# A nanobody interface with a Burkholderiales transcriptional regulator

The starting design was a 124-residue nanobody, modeled with all three CDR loops and part of its framework against a transcriptional regulator from Burkholderiales, possibly a single domain of that protein.

Target sequence: MNEHPVEKAAALLGGYKALADRLGVSKSAVHQWKAEGRQVPPEHCPEIERLTLGAVRCEELNDKVDWAFVRRAGGQIPPCDEESVGGVPSPPK

Starting nanobody: QVQLQESGGGLVQAGGSLRLSCAASEHTSSSIISGWFRQAPGKEREFVAAIGRNTGIAYYADSVKGRFTISRDNAKRTQYLQMSSLKPEDTAVYYCAAIVMGPYNPPPRLKQYWGQGTQVTVSS

Here is the predicted structure of the unmutated complex.
């Protein structure tokens, strides 16, 4: 049922190396985001959402950011047919 | 420029089936992701389904899982959404989409292409 969203993104993009290359990070970093207690860093979440046509959403990737606020404050985060988010705030704690 | 054209929409009774097609004017066989979205009047665009070319693995929104199947025919440059057990809640304009990789540069960019949409209306 609920496959890890990083696995979902990698499967759509053609593997973990493909995802990592698109984000400019190592393959091992992407794998580590799946570890218990870990999440995708907020700065990568909008690009993953864009790369997957919105199949994987920021809210699935990281629950530390108020994405609803980011979507309103940034004007309009396009759903999935334009360049994604215009900016992602630094992650709050 | 790639153009995507949906077909197969229309009016169908609840419980019925439709098959949507999305044809490309050029090679979308270079696309890395094929997808379908829908938007009902006054609502946000909703993800329906996507399939990765390399893995062939498909993902579906929970609301359509088990009822809809996405597929591709790369030889025909066509992607499909088979819809079964349709409900009035499935009424929407359905859009096909593709993600095509542009030239690799840091940061990498992908190009998104969308069709114009095809209306699906499910009557009760």
């Amino acid at each position: 049922m609920n496959e890890h969203p990083v696995e979902k993104a990698a499967a759509l993009l053609g593997g973990y190396k493909a995802l990592a290359d698109r984000l400019g990070v190592s393959k091992s970093a992407v794998h580590q985001w799946k570890a218990e207690g870990r999440q995708v860093p907020p700065e990568h979440c909008p690009e993953i959402e864009r790369l997957t046509l919105g199949a994987v959403r920021c809210e699935e990737l990281n629950d530390k950011v108020d994405w609803a606020f980011v979507r309103r404050a940034g004007g309009q985060i396009p759903p999935c047919d334009e360049e994604s988010v215009g900016g992602v705030p630094s992650p709050p704690k | 420029q790639v153009q995507l054209q949906e077909s197969g929409g229309g009016l169908v009774q609840a419980g019925g089936s439709l098959r949507l097609s999305c044809a490309a004017s050029e090679h979308t066989s270079s696309s890395i992701i094929s997808g379908w979205f829908r938007q009902a009047p006054g609502k946000e665009r909703e993800f329906v389904a996507a399939i990765g070319r390399n893995t062939g693995i498909a993902y579906y929104a929970d609301s359509v899982k088990g009822r809809f199947t996405i597929s591709r025919d790369n030889a025909k440059r066509t992607q499909y959404l088979q819809m079964s057990s349709l409900k009035p809640e499935d009424t929407a304009v359905y859009y096909c989409a593709a993600i095509v990789m542009g030239p690799y540069n840091p940061p990498p960019r992908l190009k998104q292409y969308w069709g114009q949409g095809t209306q699906v209306t499910v009557s009760s």

Residues are numbered sequentially along each chain, without an antibody numbering scheme. Every verdict on binding was a prediction drawn from a computed interface, and neither structures nor outcomes were measured.

The binder's Ile33, Phe37, Ala97, Ile99 and Gln112 gathered around Leu53, in a target loop, and its Phe47 lay on target Ala55. Ile33 also reached the target's helical Leu12 and Leu13. In CDR2, Thr55 hydrogen-bonded to the backbone of target Ala11, while Tyr59 hydrogen-bonded to target Glu3 and rested on target Lys8, Ala11 and Leu12. In CDR3, Pro108 met target Arg22, Leu110 met target Leu51, and Gln112 hydrogen-bonded to the backbone of target Arg50.

## The rim of the contact patch

Binder Ile32, in CDR1, only grazed target Leu12 and Leu13. It was isoleucine 32 to tyrosine that was evaluated, and the variant was predicted to bind more loosely than the baseline, meaning the best design so far, here the starting one. It could not be placed confidently on the target. A large aromatic ring may have fitted this edge poorly.

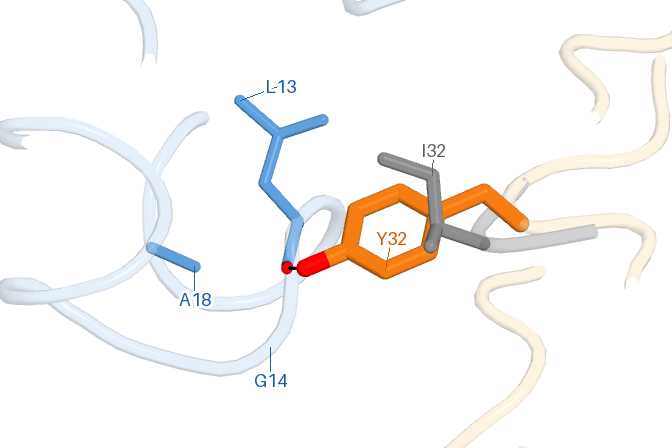
Isoleucine 32 to tyrosine, with the old side chain in gray, the new one in orange, and target Leu13, Gly14 and Ala18 in blue. Each close-up shows one of several predicted models, with close polar atoms joined by dashes; only those that persist from model to model count as bonds in the text.

Isoleucine 57 to threonine altered a CDR2 residue that lightly brushed target Ala11 and Leu12. Binding was examined, and the predicted result was a loss relative to the baseline. No reliable pose emerged. Threonine keeps the branched shape but adds a hydroxyl, which may have been unwelcome beside two nonpolar side chains.

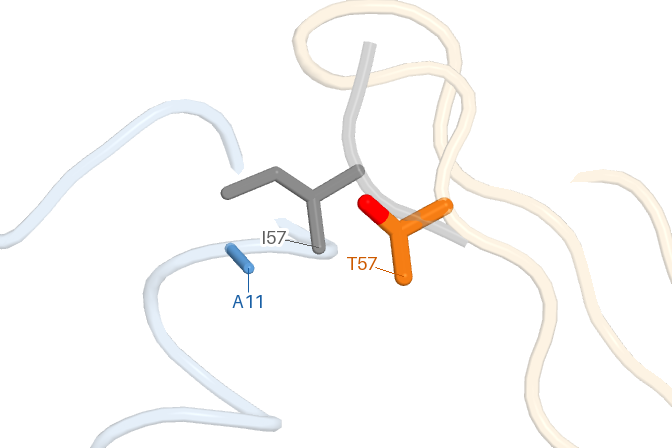
Isoleucine 57 to threonine, beside target Ala11.

In CDR3, Met101 made marginal contact with target Arg22. Once methionine 101 to tryptophan was made, the binder was expected to grip more loosely than the baseline. Its position on the target was uncertain, though a rigid indole was plausibly harder to accommodate than a flexible chain.

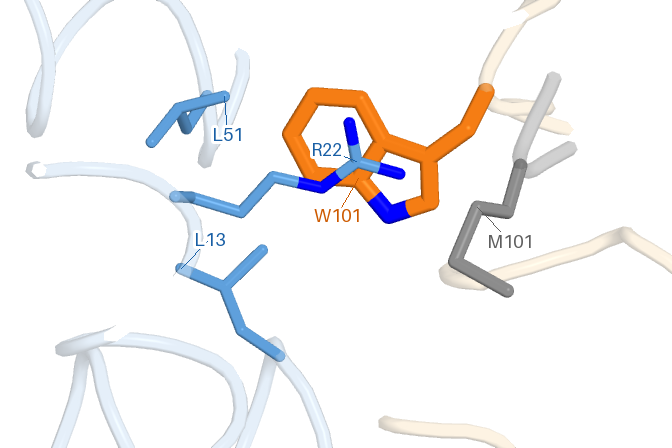
Methionine 101 to tryptophan, with target Leu13, Arg22 and Leu51.

Binder Leu110 rested against target Leu51. The replacement evaluated was leucine 110 to isoleucine, and it gave a looser predicted binder than the baseline. There was no dependable pose to inspect. The two residues match in size, so branching closer to the backbone may have disturbed the local fit.

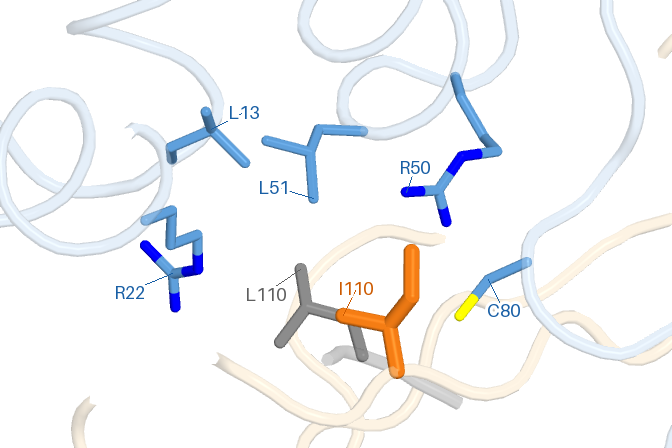
Leucine 110 to isoleucine, with target Arg22, Arg50 and Leu51 among the residues drawn.

Isoleucine 32 to leucine returned to the CDR1 position that skimmed target Leu12 and Leu13. When binding was examined, the computed result was a loss against the baseline, with no well-defined placement. Since leucine and tyrosine both fared worse, bulk alone was an unlikely cause. Isoleucine's particular shape may have supported the loop.

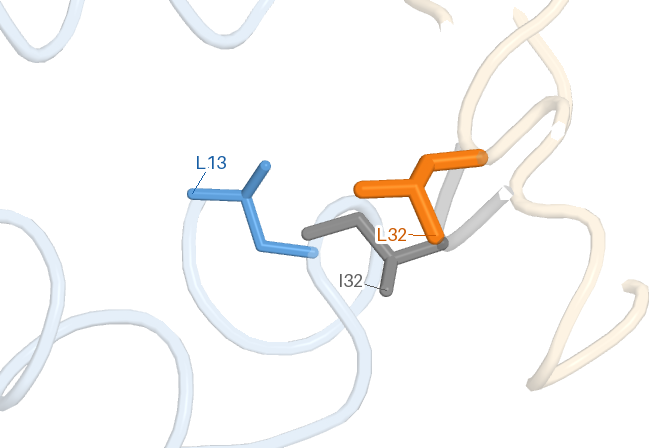
Isoleucine 32 to leucine, beside target Leu13.

Binder Ala50 just reached target Leu12 and Ala55, and binder Pro108 lay against target Arg22. With alanine 50 to serine and proline 108 to lysine made together, the predicted grip was looser than the baseline's. The complex could not be modeled with confidence. A hydroxyl near nonpolar residues or a positive charge near arginine could have been responsible, but the pair did not separate them.

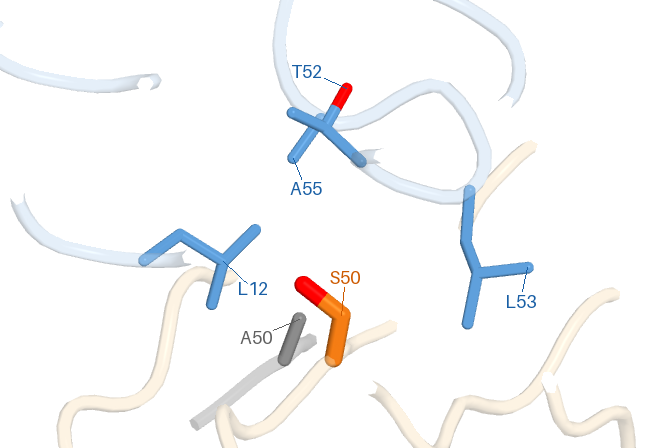
Alanine 50 to serine, with target Leu12, Thr52, Leu53 and Ala55.

Binder Arg109 had no consistent target contact, while its neighbor Leu110 leaned on target Leu51. It was arginine 109 to isoleucine with leucine 110 to lysine that was evaluated, and the variant was predicted to bind about as tightly as the baseline. Lys110 kept the contact with target Leu51 and formed a salt bridge with target Glu47, but the pose moved and binder Thr55 no longer rested on target Ala11. Gain and loss may have canceled. The starting design remained the baseline.

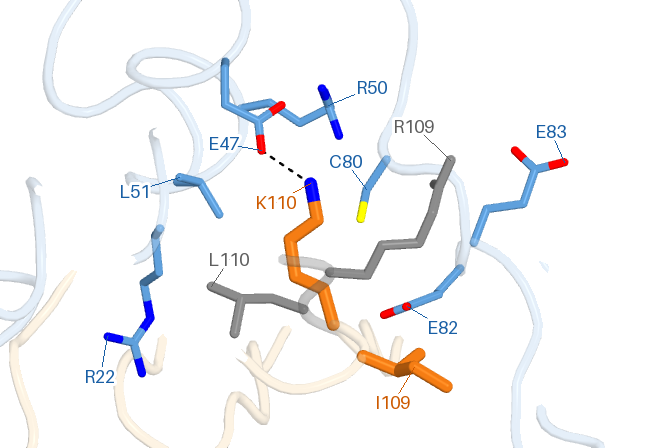
Arginine 109 to isoleucine and leucine 110 to lysine, with target residues including Glu47, Arg50 and Leu51.

## The leucine patch and its neighbors

Isoleucine 33 to valine shortened the CDR1 side chain lying across target Leu12, Leu13 and Leu53. Binding was examined, and the predicted result was a large gain over the baseline. Val33 kept target Leu12 and Leu53, gave up Leu13, and the binder shifted. Removing one carbon probably let it settle more comfortably on the patch while staying nonpolar. This variant became the baseline.

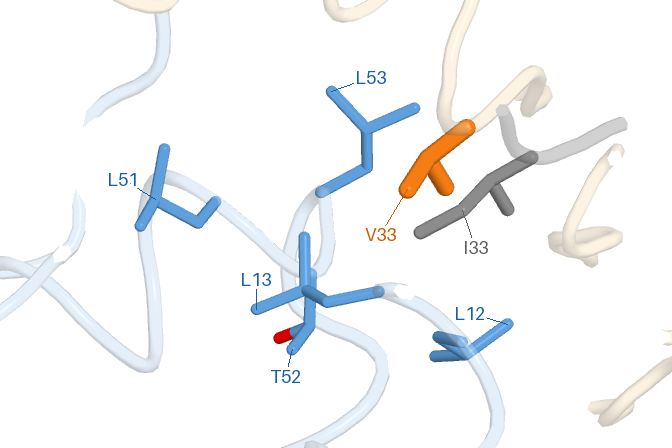
Isoleucine 33 to valine, with target Leu12, Leu13, Leu51, Thr52 and Leu53.

Binder Ile57 now sat against target Ala11. Once isoleucine 57 to valine was made, the binder was expected to grip about as tightly as the baseline, and the replacement was not kept. Val57 made the same contact. Valine and threonine are similar in shape, so the earlier loss may have reflected polarity, although the baselines differed.

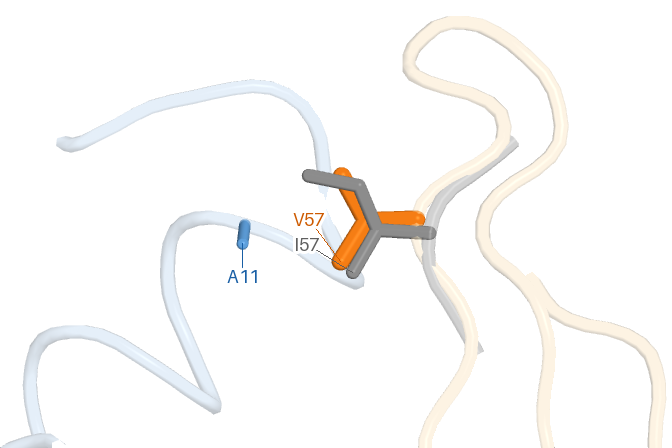
Isoleucine 57 to valine, beside target Ala11.

Binder Met101 still only brushed target Arg22. Methionine 101 to glutamine was evaluated, and the variant was about as tight a predicted binder as the baseline, which stayed in place. Gln101 made equally slight contact. The position seemed to accept a flexible chain, polar or not, more readily than tryptophan's ring.

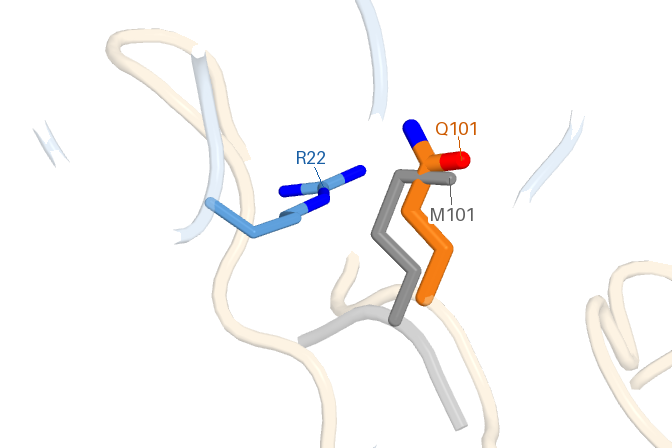
Methionine 101 to glutamine, beside target Arg22.

Proline 108 to glutamine changed a CDR3 residue that by now scarcely reached target Arg22. Predicted binding showed parity with the baseline, so proline stayed. The pose moved, but Gln108 also merely grazed that arginine, suggesting that little depended on this contact.

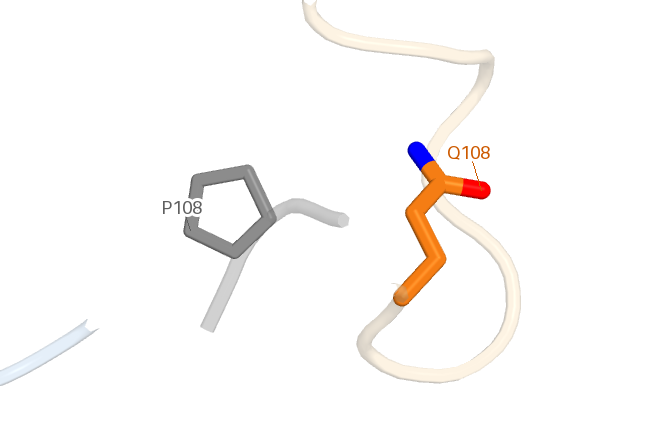
Proline 108 to glutamine, with the earlier binder laid onto the variant's pose and no target residue near enough to draw.

In CDR2, Gly52 was in faint contact with target Leu12. Once glycine 52 to asparagine was made, the binder was predicted to grip more tightly than the baseline. Asn52 lay against that leucine and hydrogen-bonded to its backbone. Elsewhere, binder Trp114 gained contact with target Ile77 and Pro78, while binder Thr55 lost its hydrogen bond to target Ala11. Backbone carbonyls near a helix end are often free to accept a bond from an amide, which may explain the gain. Asn52 joined Val33 in the baseline.

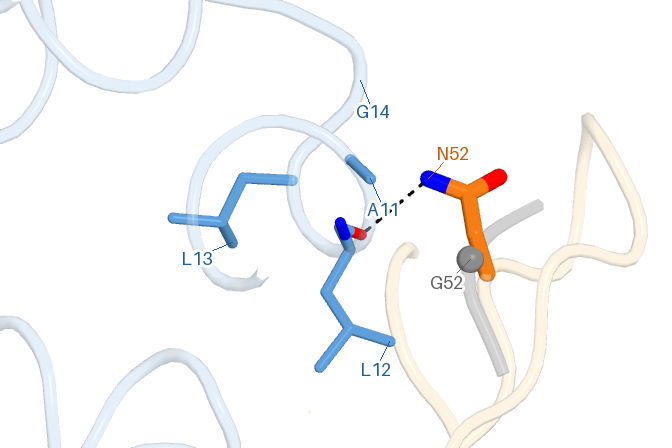
Glycine 52 to asparagine, with target Ala11, Leu12, Leu13 and Gly14.

Binder Ser34 lay at the fringe of target Leu53. It was serine 34 to alanine that was evaluated, and the variant was modeled as binding about as tightly as the baseline. Ala34 remained marginal, and binder Trp114 lost target Ile77 and Pro78. Neither the hydroxyl nor those tryptophan contacts appeared essential. Serine was retained.

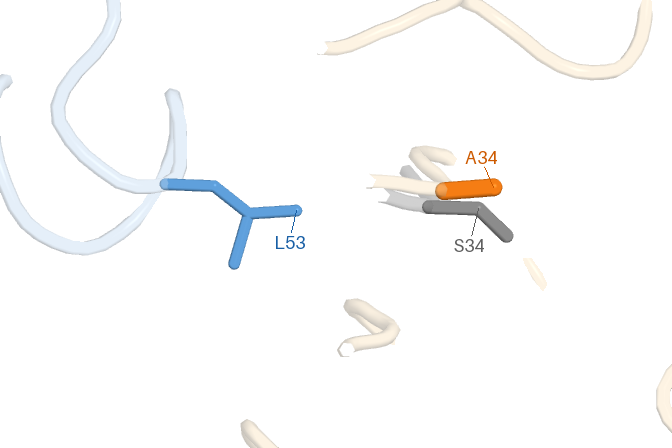
Serine 34 to alanine, beside target Leu53.

## The CDR2 and CDR3 flanks

Tyrosine 59 to arginine was paired with tyrosine 113 to lysine. Binder Tyr59 had hydrogen-bonded to target Glu3 and covered target Lys8, Ala11 and Leu12, while binder Tyr113 had rested on target Asp81. Binding was examined, and the predicted result was a large loss relative to the baseline. No trustworthy pose remained. Both replacements put a positive charge where an acidic partner had been close, but this apparently did not make up for the tyrosines. The pair alone could not apportion the loss.

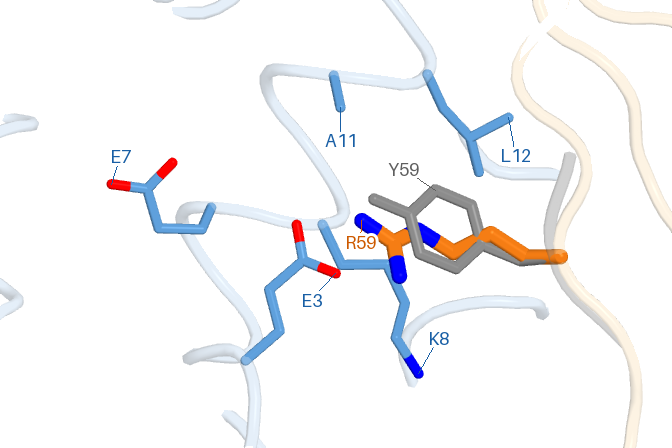
Tyrosine 59 to arginine, laid onto the earlier design's pose, with target Glu3, Glu7, Lys8, Ala11 and Leu12.

Binder Val100 had no lasting target contact, whereas binder Gln112 bonded to the backbone of target Arg50 and touched target Leu53. Once valine 100 to methionine and glutamine 112 to threonine were made, the binder was expected to grip more tightly than the baseline. Met100 found no steady partner, and Thr112 hydrogen-bonded to target Arg50. In the shifted pose, binder Phe47 gained target Leu53, while Tyr59 lost target Ala11 and Trp114 lost target Ile77. The shorter threonine may have allowed closer seating, but an indirect effect of methionine could not be excluded. Both replacements were carried forward.

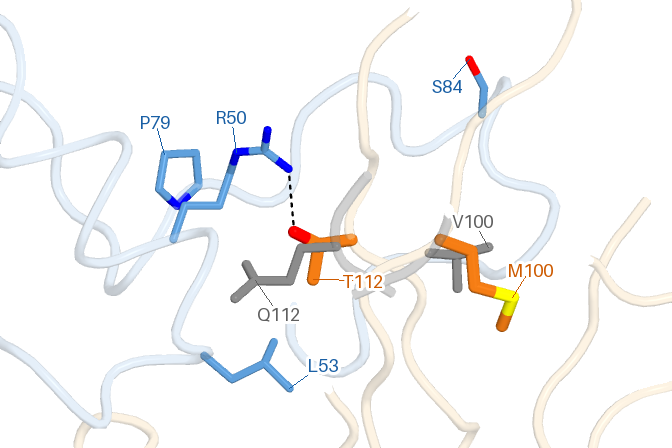
Valine 100 to methionine and glutamine 112 to threonine, with target Arg50, Leu53, Pro79 and Ser84.

Binder Pro108 no longer had a regular partner on the target. Proline 108 to glycine was evaluated, and the resulting binder was predicted to be about as tight as the baseline. Gly108 just skimmed target Arg22. Proline's rigidity seemed unimportant here, and the baseline was unchanged.

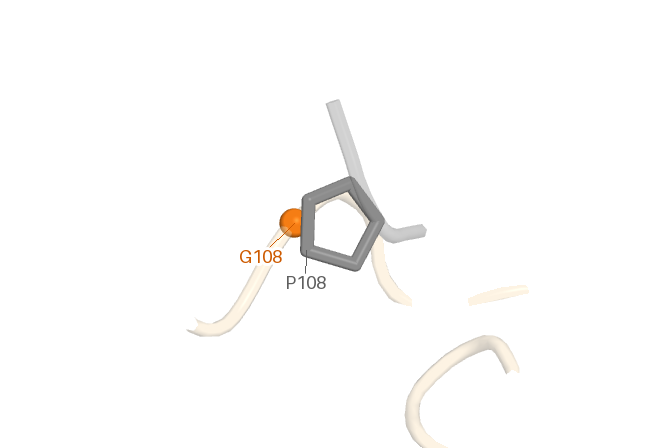
Proline 108 to glycine, with no target residue near enough to draw.

Tyrosine 59 to arginine was then made alone, removing the binder ring that bonded to target Glu3 and lay on target Lys8 and Leu12. The computed result for binding was a large loss against the baseline, and the variant had no convincing placement. This replacement was therefore damaging without any change at position 113. Arginine could in principle pair with glutamate, but it probably lacked the ring's fit and may have been repelled by target Lys8.

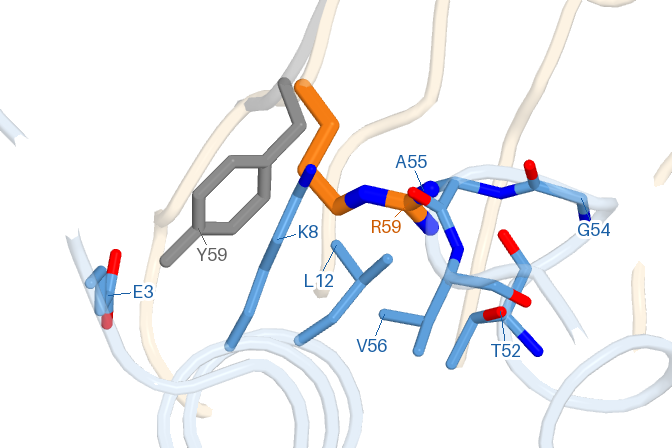
Tyrosine 59 to arginine, laid onto the earlier design's pose, with target residues including Glu3, Lys8 and Leu12.

In CDR2, Asn54 made no persistent contact with the target. With asparagine 54 to serine in place, the binder was predicted to hold about as tightly as the baseline. Ser54 likewise found no partner, consistent with a position outside the interface, and it was not kept.

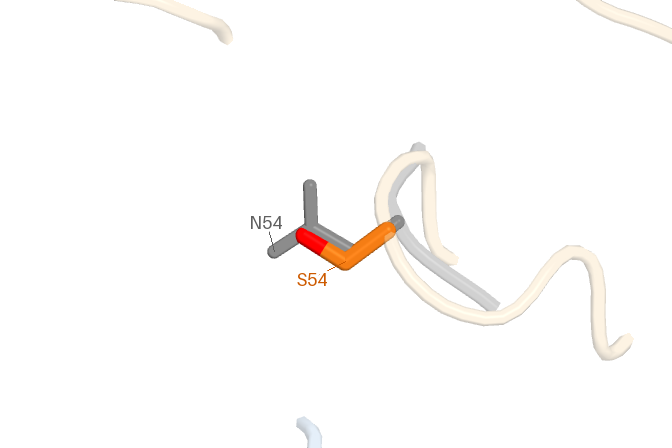
Asparagine 54 to serine, with no target residue near enough to draw.

Binder Val33 sat on target Leu12 and Leu53. It was the reversal, valine 33 to isoleucine, that was evaluated, and the variant was a looser predicted binder than the baseline. Ile33 regained target Leu13 and the pose moved, with binder Tyr59 recovering target Ala11 and binder Phe47 losing target Leu53. Valine was thus favored in two backgrounds, supporting the inference that the extra carbon hindered seating despite touching more of the patch.

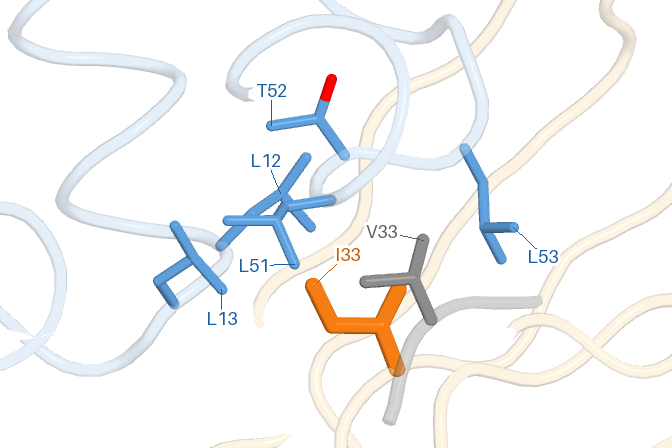
Valine 33 to isoleucine, with target Leu12, Leu13, Leu51, Thr52 and Leu53.

## The interface as a whole

The best design combined isoleucine 33 to valine, glycine 52 to asparagine, valine 100 to methionine and glutamine 112 to threonine. It was predicted to bind far better than the start, with a confidently modeled interface.

Final nanobody: QVQLQESGGGLVQAGGSLRLSCAASEHTSSSIVSGWFRQAPGKEREFVAAINRNTGIAYYADSVKGRFTISRDNAKRTQYLQMSSLKPEDTAVYYCAAIMMGPYNPPPRLKTYWGQGTQVTVSS

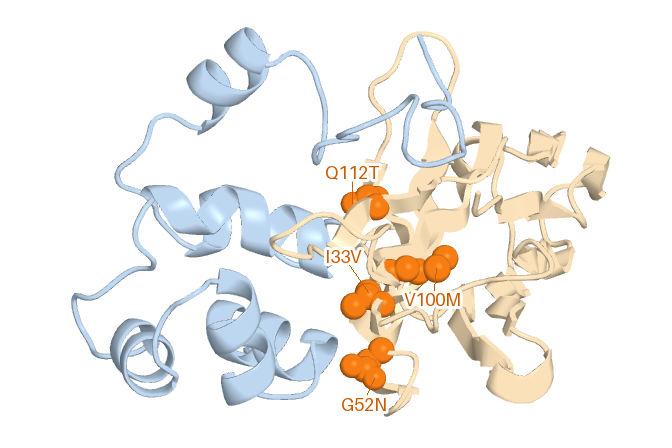
The final complex, with the target in pale blue, the binder in pale orange, and side chains that differ from the start as orange spheres.

The predictions favored a closely fitted nonpolar center, with binder Val33, Phe37, Phe47, Ala97 and Ile99 around target Leu53, and valine preferred to isoleucine at position 33. Around it, they favored binder Asn52 bonding to the backbone of target Leu12, and binder Tyr59 offering its hydroxyl to target Glu3 and its ring to target Lys8 and Leu12. Binder Thr112, bonded to target Arg50, was favored in combination with Met100. The final model also held a salt bridge from binder Lys111 to target Glu82 and framework contacts with target Pro91, though no variant tested these directly.

At the binder's rim, the predictions favored isoleucine at 32, a nonpolar side chain at 57, a flexible one at 101, and leucine over isoleucine at 110. The single replacements at 34, 54 and 108 made little difference. They weighed against tryptophan at 101, against serine at 50 combined with lysine at 108, and most strongly against exchanging the aromatic ring at 59 for arginine's charge.